# Exploring a minibinder interface on DprA

The binder covers a mixed surface of DNA-processing protein DprA: a short strand and the loop after it, a largely nonpolar stretch at the start of the chain, and helices that carry both leucines and arginines.

Target sequence: MDIPLLRPKVSVVGTRKPTEAGIQETQAIVSMLVDENVTVVSGLAMGIDTIAHRTTITQGGLTVAVLGTPLNMQYPKSNYNLQNEIAAGHLLVSQFPTGYPINKGNFVRRNRTMALISNATVIVEAGEGSGTIHQGWEALRLGRPLFVCRPAAEARPAWLKEMVQYGARILTDYQDILNEIPLGIKLVDIFVEPAS

Starting minibinder, 82 residues: MRYLQFEFNGSDDDDEGVLYAIQRIDSDEEYEEALRALLELVLEFLEEYGISSPEITLTADDGETETYSFTRDELKEFLAEN

Co-folded model of the target and the binder:
Amino acid sequence: MDIPLLRPKVSVVGTRKPTEAGIQETQAIVSMLVDENVTVVSGLAMGIDTIAHRTTITQGGLTVAVLGTPLNMQYPKSNYNLQNEIAAGHLLVSQFPTGYPINKGNFVRRNRTMALISNATVIVEAGEGSGTIHQGWEALRLGRPLFVCRPAAEARPAWLKEMVQYGARILTDYQDILNEIPLGIKLVDIFVEPAS
Amino acid sequence: MRYLQFEFNGSDDDDEGVLYAIQRIDSDEEYEEALRALLELVLEFLEEYGISSPEITLTADDGETETYSFTRDELKEFLAEN
């Protein structure tokens, strides 16, 4: 069995209401990450988070869902089956004990946890005041790579201009993500594998 | 074969420094690797939140729990040696 935490980890996060461009961008980025044995981290929210998890699972990769609720609580309702699937074959993470009350601040704190466990963070699509933007700032505070995709960057939002001053990068080549995370040396480059 | 169910509690704030994880484990070797990976994550949380004396609870397949207490320095030394 593969262990999600033993691989490099990249958060893929964004709006709960993605455009078609955001959906396609998420699928492309996640497909590349899975091909490179990178664990996909997201928050089990609707929208980009759901697409990131689903694409990962469908392509045989590993994912981590970081919850804003206790492990035994299903939220949002639309992701009940997805949460069970991640629990069964992947990893659920929560900083909230059983019986802890739900409040909006928990989801902000969850975003800090996602940034903390990830080697890099990718914001695919986000609006003003989004909790996804907060996770981006946590990644920068931790000195970890932050990438912002074209669907989020096209409107040239003020938050992106500020983030770029602090080291955020607009993603133009997906390979740039891989260059910023710890990947192992592949022995194929050193030794030719015999075809016996 | 096993589920690795993991909980740690911070000493400073009920709202911070608590982490719960659940992962299915199919062998003893995978269990040890998964536990080490979770403990490395725990160390990052202890350092980020300034927690010096966490409590970790592991849940066995039969639902029995065992709780371990250690310091951040003890965990750091354990991970460096193993």

All structures and binding outcomes here are computer predictions, not measurements. Each trial makes one or more substitutions in the parent, meaning the best design so far.

## Trial 1: D15M and E44W

Binder D15, in a loop, forms a salt bridge with target R109, and binder E44, in helix 1, forms one with target R144. Relative to the parent, is the D15M/E44W variant predicted to bind more tightly or more loosely?

Result: Neither; predicted affinity is about the same, and the starting design remains the parent.

M15 has no lasting contact, while W44 rests against target I117. Binder E16 takes over the salt bridge with R109, which may cushion the loss of D15.

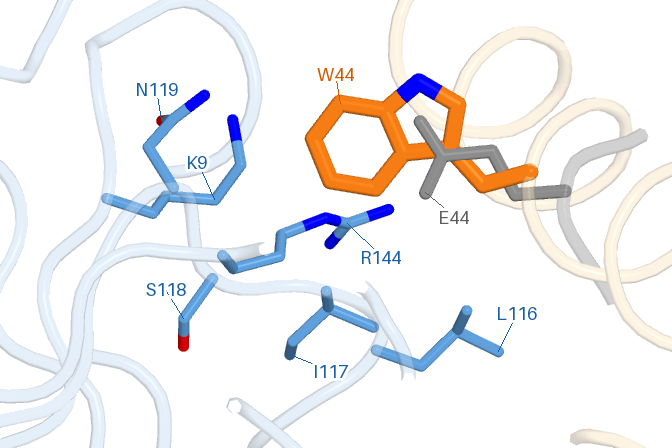
E44W near target L116, I117 and R144, with the old side chain in gray, the new one in orange and target residues in blue. Dashes in these pictures mark polar contacts in a single prediction; the text goes by what most predictions agree on, which may be fewer bonds.

## Trial 2: E33L

Binder E33, in helix 1, lies against target L6. Is the E33L variant predicted to be worse at binding than the parent?

Result: No, it is predicted to be better, and E33L is carried forward.

L33 packs against target I3 and F191, and binder E16 gains a backbone hydrogen bond to target Q95. Leucine probably suits these nonpolar neighbors better than glutamate, whose charge is costly to remove from water.

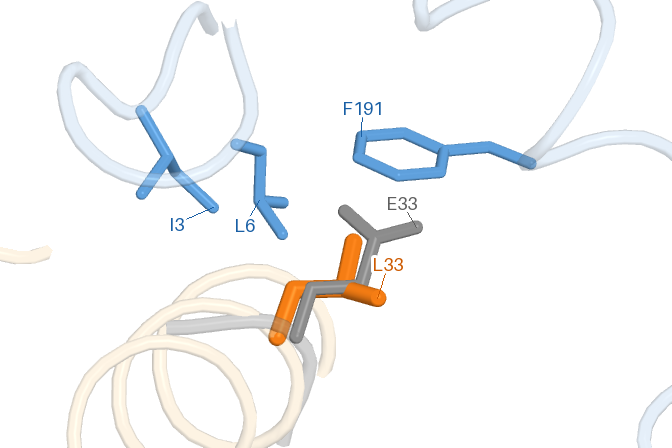
E33L with target I3, L6 and F191.

## Trial 3: L41E

Farther along helix 1, binder L41 packs against target I117. With L41E, does the modelled binder become less sticky toward the target?

Result: Yes, it is predicted to be less sticky, so L41 stays.

The model cannot place this variant with confidence, leaving its contacts unknown. A plausible explanation is that a charge is poorly tolerated where leucine meets a hydrophobic partner.

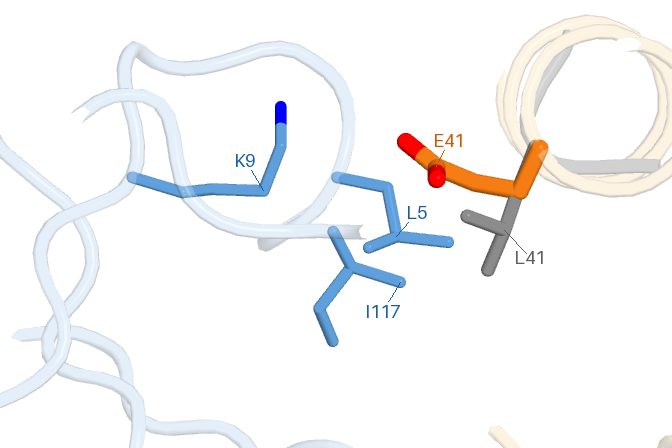
L41E with target L5, K9 and I117.

## Trial 4: I22L, E44L and R72V

Binder I22, in strand 2, touches target L71 and shares a backbone hydrogen bond with target L92. Binder E44 pairs with target R144, while R72, in binder helix 2, has no stable target contact. Do I22L, E44L and R72V send predicted binding up or down, or leave it flat?

Result: Up. All three substitutions enter the parent.

L22 keeps the backbone bond but no longer packs against L71. L44 trades the salt bridge for packing against target L116, and V72 stays out of contact. The new nonpolar contact may help, but no single substitution can take the credit.

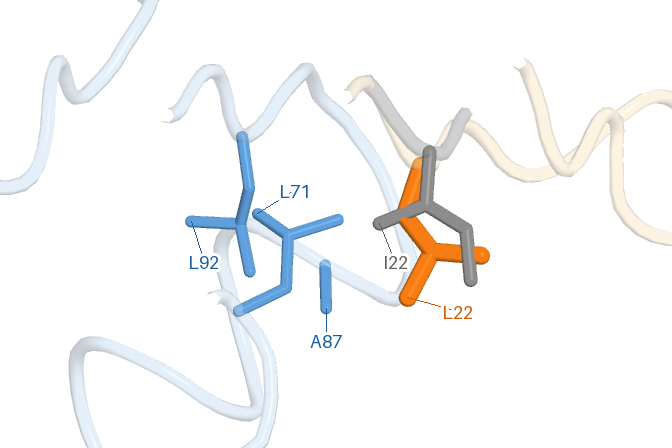
I22L with target L71, A87 and L92.

## Trial 5: D15T, E16Y and Y49I

In the binder's loop, D15 makes a backbone hydrogen bond to target R109, and E16 makes one to target Q95 along with a salt bridge to target R112. Binder Y49, in helix 1, lies against target R112 and L116. Do D15T, E16Y and Y49I leave predicted binding intact?

Result: No, they are predicted to impair it. The parent is unchanged.

T15 and Y16 only graze Q95, I49 has no lasting contact, and binder Y20 and F45 stop packing against Q95. The cost could come from the loop's lost polar bonds, the missing ring at position 49, or both.

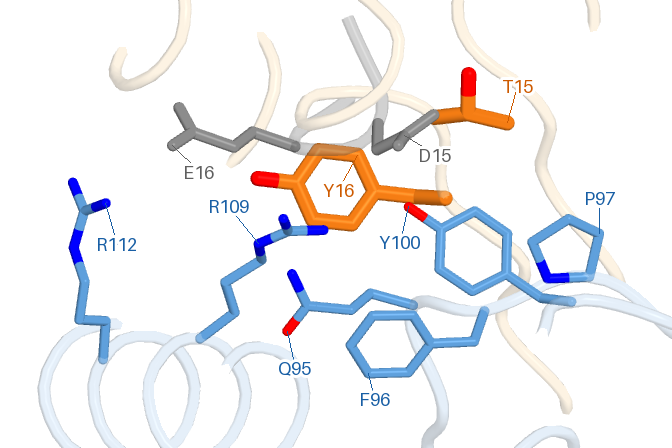
D15T and E16Y with target Q95, F96, P97, Y100, R109 and R112.

## Trial 6: F6L, L22I and L44K

Binder F6, in strand 1, has no stable target contact. Binder L22 bonds to the backbone of target L92, and L44 rests on target L116. Is the F6L/L22I/L44K variant expected to be a tighter or a looser binder than the parent?

Result: Looser, by prediction, and none of the three is kept.

L6 remains out of contact, and I22 keeps the backbone bond while regaining target L71. K44 brings a positive charge close to target R144, so repulsion is a reasonable suspect, though it is not tested alone. Binder D15 also loses its hydrogen bond to target R109, and E16 its salt bridge to target R112.

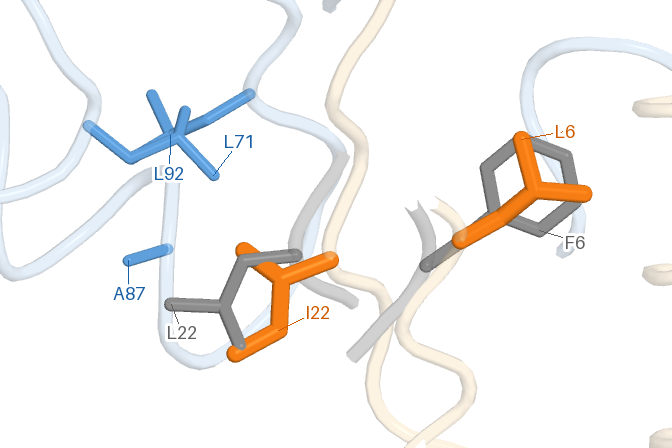
L22I and F6L, with target L71, A87 and L92.

## Trial 7: T65I

Binder T65 sits in strand 4 and makes no lasting contact with the target. Is the T65I variant predicted to bind worse than the parent?

Result: No, its predicted binding is about equivalent. The parent keeps T65.

I65 does not engage the target either, which fits the outcome. Binder E30 and L33 pick up packing against target I3 and L6 respectively, without evident benefit.

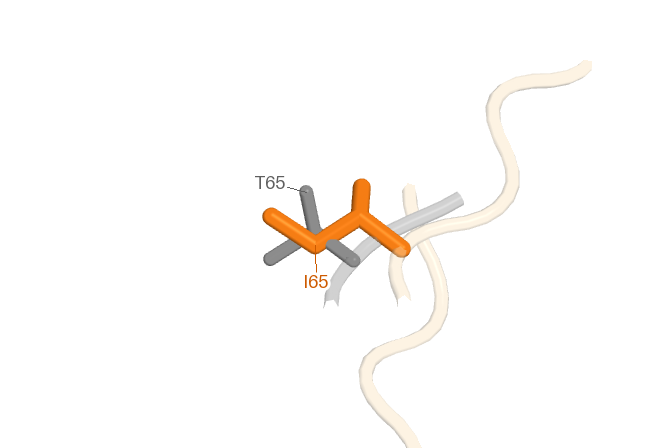
T65I, with no target residue close enough to be drawn.

## Trial 8: F45H

Binder F45, in helix 1, nestles against target Q95, T113 and L116. Is F45H expected to make the binder less sticky?

Result: Yes, less sticky in the model. F45 is retained.

Of those partners, H45 keeps only L116. Histidine is smaller and more polar than phenylalanine, and probably fills this site less well. Elsewhere, binder L33 shifts from target I3 to L6, while binder E30 gains contact with I3.

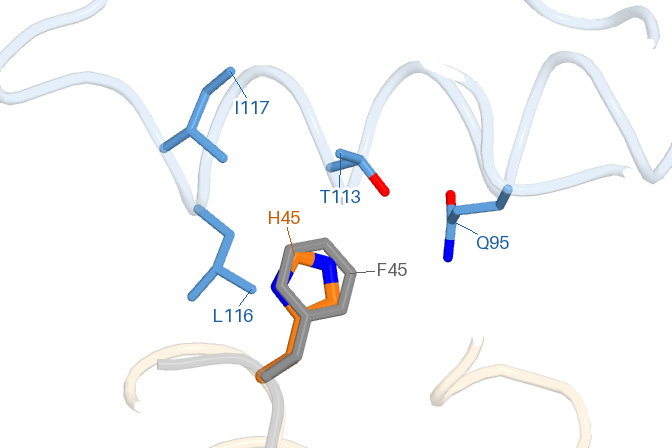
F45H with target Q95, T113, L116 and I117.

## Trial 9: M1H and V18Y

The binder's own M1, at its amino terminus, has no stable target contact, and V18, in strand 2, just brushes target S94 and Q95. With M1H and V18Y, is predicted binding up, down or flat?

Result: Up, and both substitutions are carried forward.

Y18 packs against Q95, H1 stays off the target, and binder L33 gains contact with target L6. The tyrosine's longer reach is the likelier explanation, although the two substitutions are not separated.

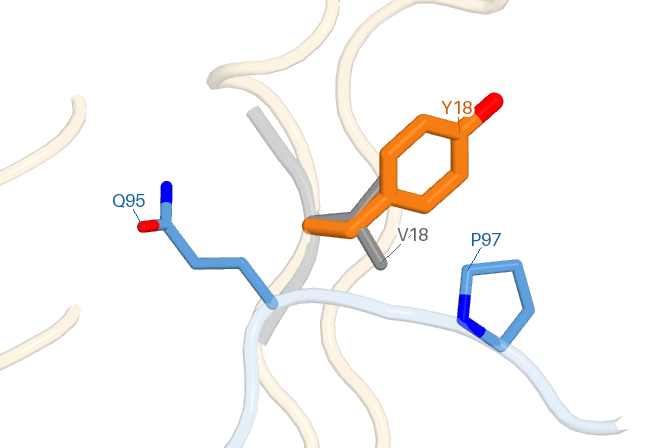
V18Y with target Q95 and P97.

## Trial 10: L22K, E55T and F78Y

In this parent, binder L22 only skims target L71, L91 and L92. Binder E55, in strand 3, and F78, in helix 2, have no lasting target contacts. Do L22K, E55T and F78Y leave predicted binding intact?

Result: Yes, and they are predicted to improve it. This variant becomes the parent.

K22 skims the same residues, and T55 and Y78 remain out of contact. Binder E48 gains packing against target L142 but loses its salt bridge to target R112. Binder Y49 also leaves R112, and binder R24 leaves target A88. The substituted residues' own contacts do not explain the gain, which may reflect a shift in how the binder sits.

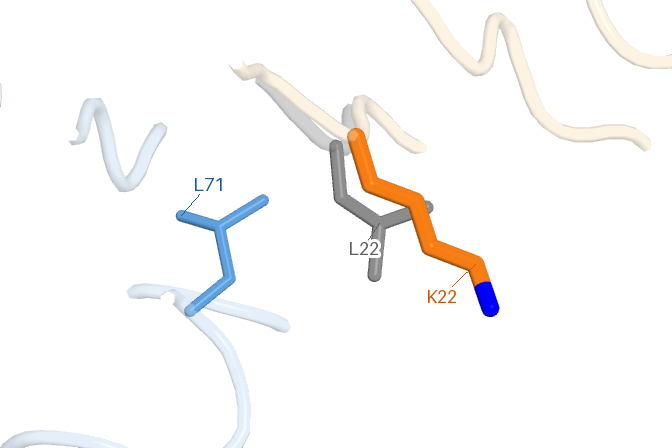
L22K with target L71.

## Trial 11: K22L and T65I

Binder K22 lightly touches target L71, L91 and L92, while binder T65 lies away from the interface. Compared with the parent, is the K22L/T65I variant predicted to be tighter or looser?

Result: Far looser in the prediction. Neither substitution is kept.

L22 forms the backbone hydrogen bond with L92, and I65 stays out of contact. Binder Y18 and F45 gain packing against target P97 and T113 respectively. However, binder E48 exchanges target L142 for the R112 salt bridge, and binder Y49 loses target L116. Because T65I alone is about neutral in an earlier parent, K22L is the likelier cause.

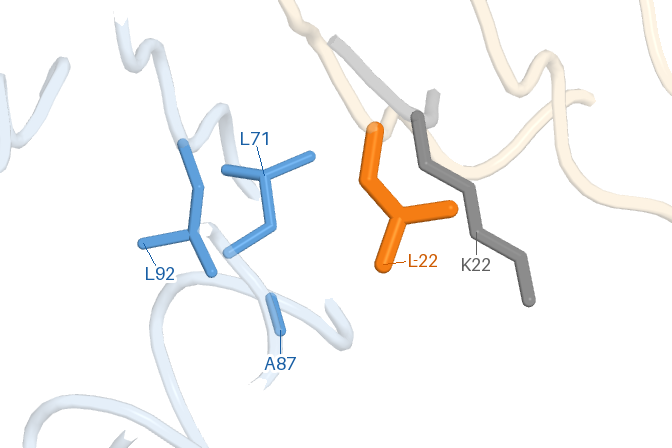
K22L with target L71, A87 and L92.

## Trial 12: K22L, Q23M and E32Q

Binder K22 grazes target L71, L91 and L92, and its strand neighbor Q23 packs against L91. Binder E32, in helix 1, has no stable target contact. Is the K22L/Q23M/E32Q variant expected to bind worse than the parent?

Result: Yes, predicted binding is far worse, and the parent stands.

L22 makes only glancing contacts, M23 touches target I3 as well as L91, and Q32 stays clear. Binder E48 again trades target L142 for R112, and F45 gains target T113. In the binder's loop, E16 replaces D15 in bonding to target R109 and loses its salt bridge to R112. This trial cannot divide the cost among the substitutions.

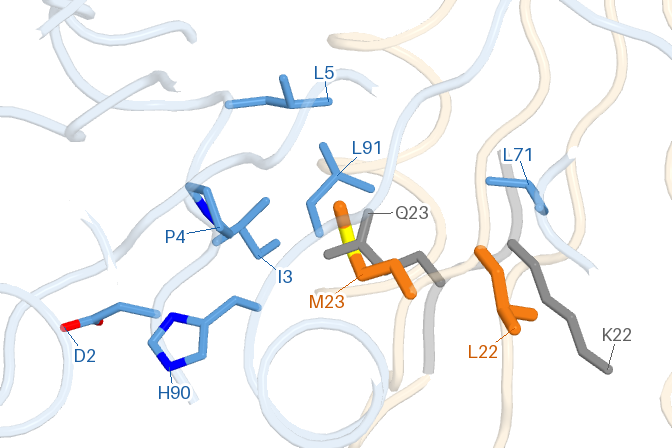
Q23M and K22L near target I3, L71, H90 and L91.

## Trial 13: S11V, K22L and T67K

Binder S11, in a loop, and T67, in strand 4, make no lasting target contacts, while K22 brushes target L71, L91 and L92. With S11V, K22L and T67K, is the binder predicted to become less sticky?

Result: Yes, much less sticky in the model. All three are discarded.

V11 and K67 remain off the target, and L22 bonds to the backbone of L92. As in trial 11, binder Y18 gains target P97, E48 moves from target L142 to R112, and Y49 loses target L116. K22L is common to three large drops, which suggests that this parent depends on the lysine.

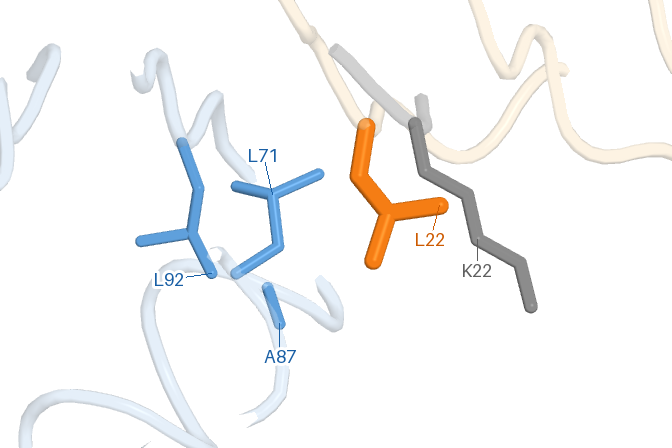
K22L with target L71, A87 and L92.

## Trial 14: F45Y, D62G and G63E

Binder F45 now rests against target Q95 and L116. Binder D62, in a loop, and G63, in strand 4, have no stable target contacts. Up, down or flat: how do F45Y, D62G and G63E affect predicted binding?

Result: Down, so the parent is retained.

Y45 only grazes target Q95, T113 and L116, and G62 and E63 stay out of contact. Binder Y20 loses target Q95 and F96, while Y18 gains F96, E16 switches from target R112 to R109, and binder Y3 bonds to the backbone of target A88. The added hydroxyl may fit poorly, in keeping with F45H, though the other substitutions could also disturb the fold.

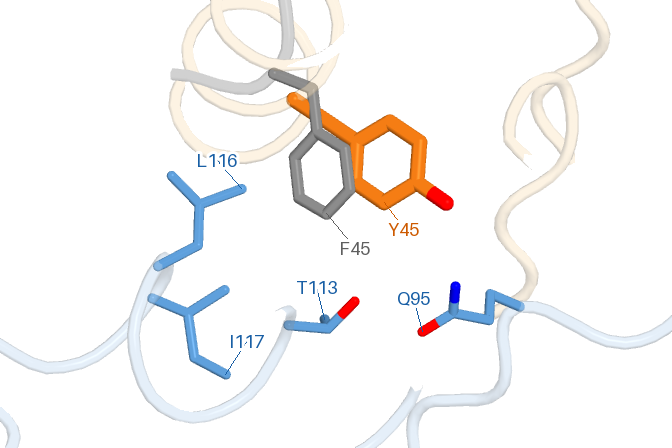
F45Y with target Q95, T113, L116 and I117.

## Trial 15: Q23M

Binder Q23, in strand 2, lies against target L91. Does Q23M alone leave predicted binding intact?

Result: No, it is predicted to impair binding severely. Q23 stays.

M23 still packs against L91, so the local contacts do not explain the drop. Binder F45 gains target T113 and Y49 gains target R112, but E48 loses target L142. Since Q23M is costly by itself, the loss in trial 12 cannot be assigned to K22L alone.

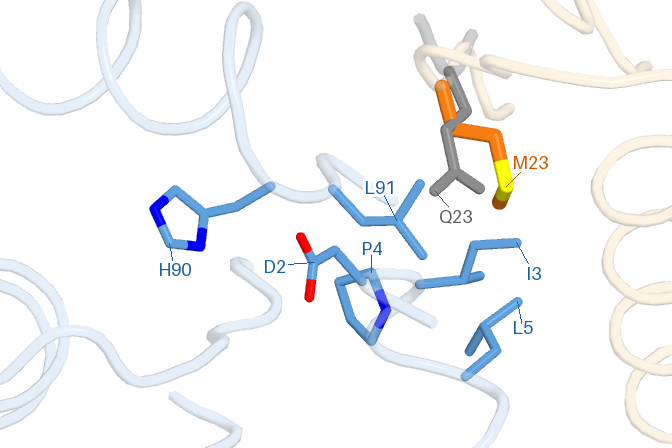
Q23M near target I3, L5, H90 and L91.

## The final design

The best design is the trial 10 variant, predicted to bind far better than the start and modelled with a confident interface. Relative to the start, it carries M1H, V18Y, I22K, E33L, E44L, E55T, R72V and F78Y.

Final sequence: HRYLQFEFNGSDDDDEGYLYAKQRIDSDEEYELALRALLELVLLFLEEYGISSPTITLTADDGETETYSFTVDELKEYLAEN

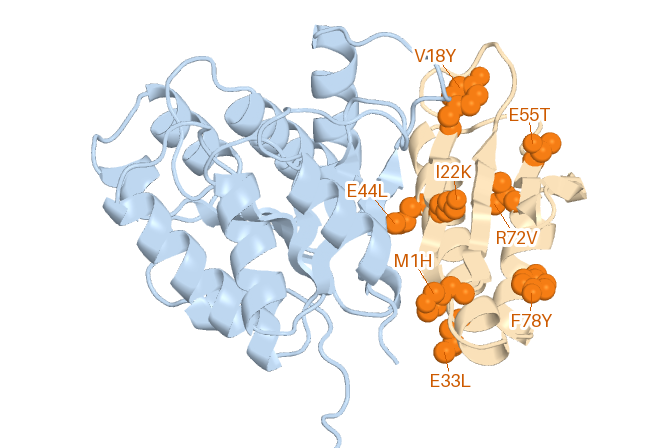
The whole final complex, with the target in pale blue, the binder in pale orange and side chains that differ from the start as orange spheres.

## What DprA wants from a binder

The predictions favor a nonpolar face on binder helix 1. L33, A34, A37 and L38 cover target I3, L5 and L6, while binder L41, F45 and Y49 extend the interface to target L116 and I117. Leucine is preferred to glutamate at binder positions 33 and 41, and phenylalanine to histidine, and probably tyrosine, at 45. Position 44 accepts leucine, whereas a positive charge there, near target R144, appears best avoided.

On binder strand 2, Y20 bonds to the backbone of target S94 and packs broadly around it, and L19 meets target V93, though neither is varied here. The favored design adds an aromatic residue at 18 against target Q95, and keeps the acidic loop residues D15 and E16 facing target R109 and R112.

The predictions also favor keeping binder K22 and Q23 in the final design, rather than the nonpolar leucine and methionine. Binder E48 is best left pairing with target R141 and packing against L142. That packing disappears in every large drop, although the association does not prove cause.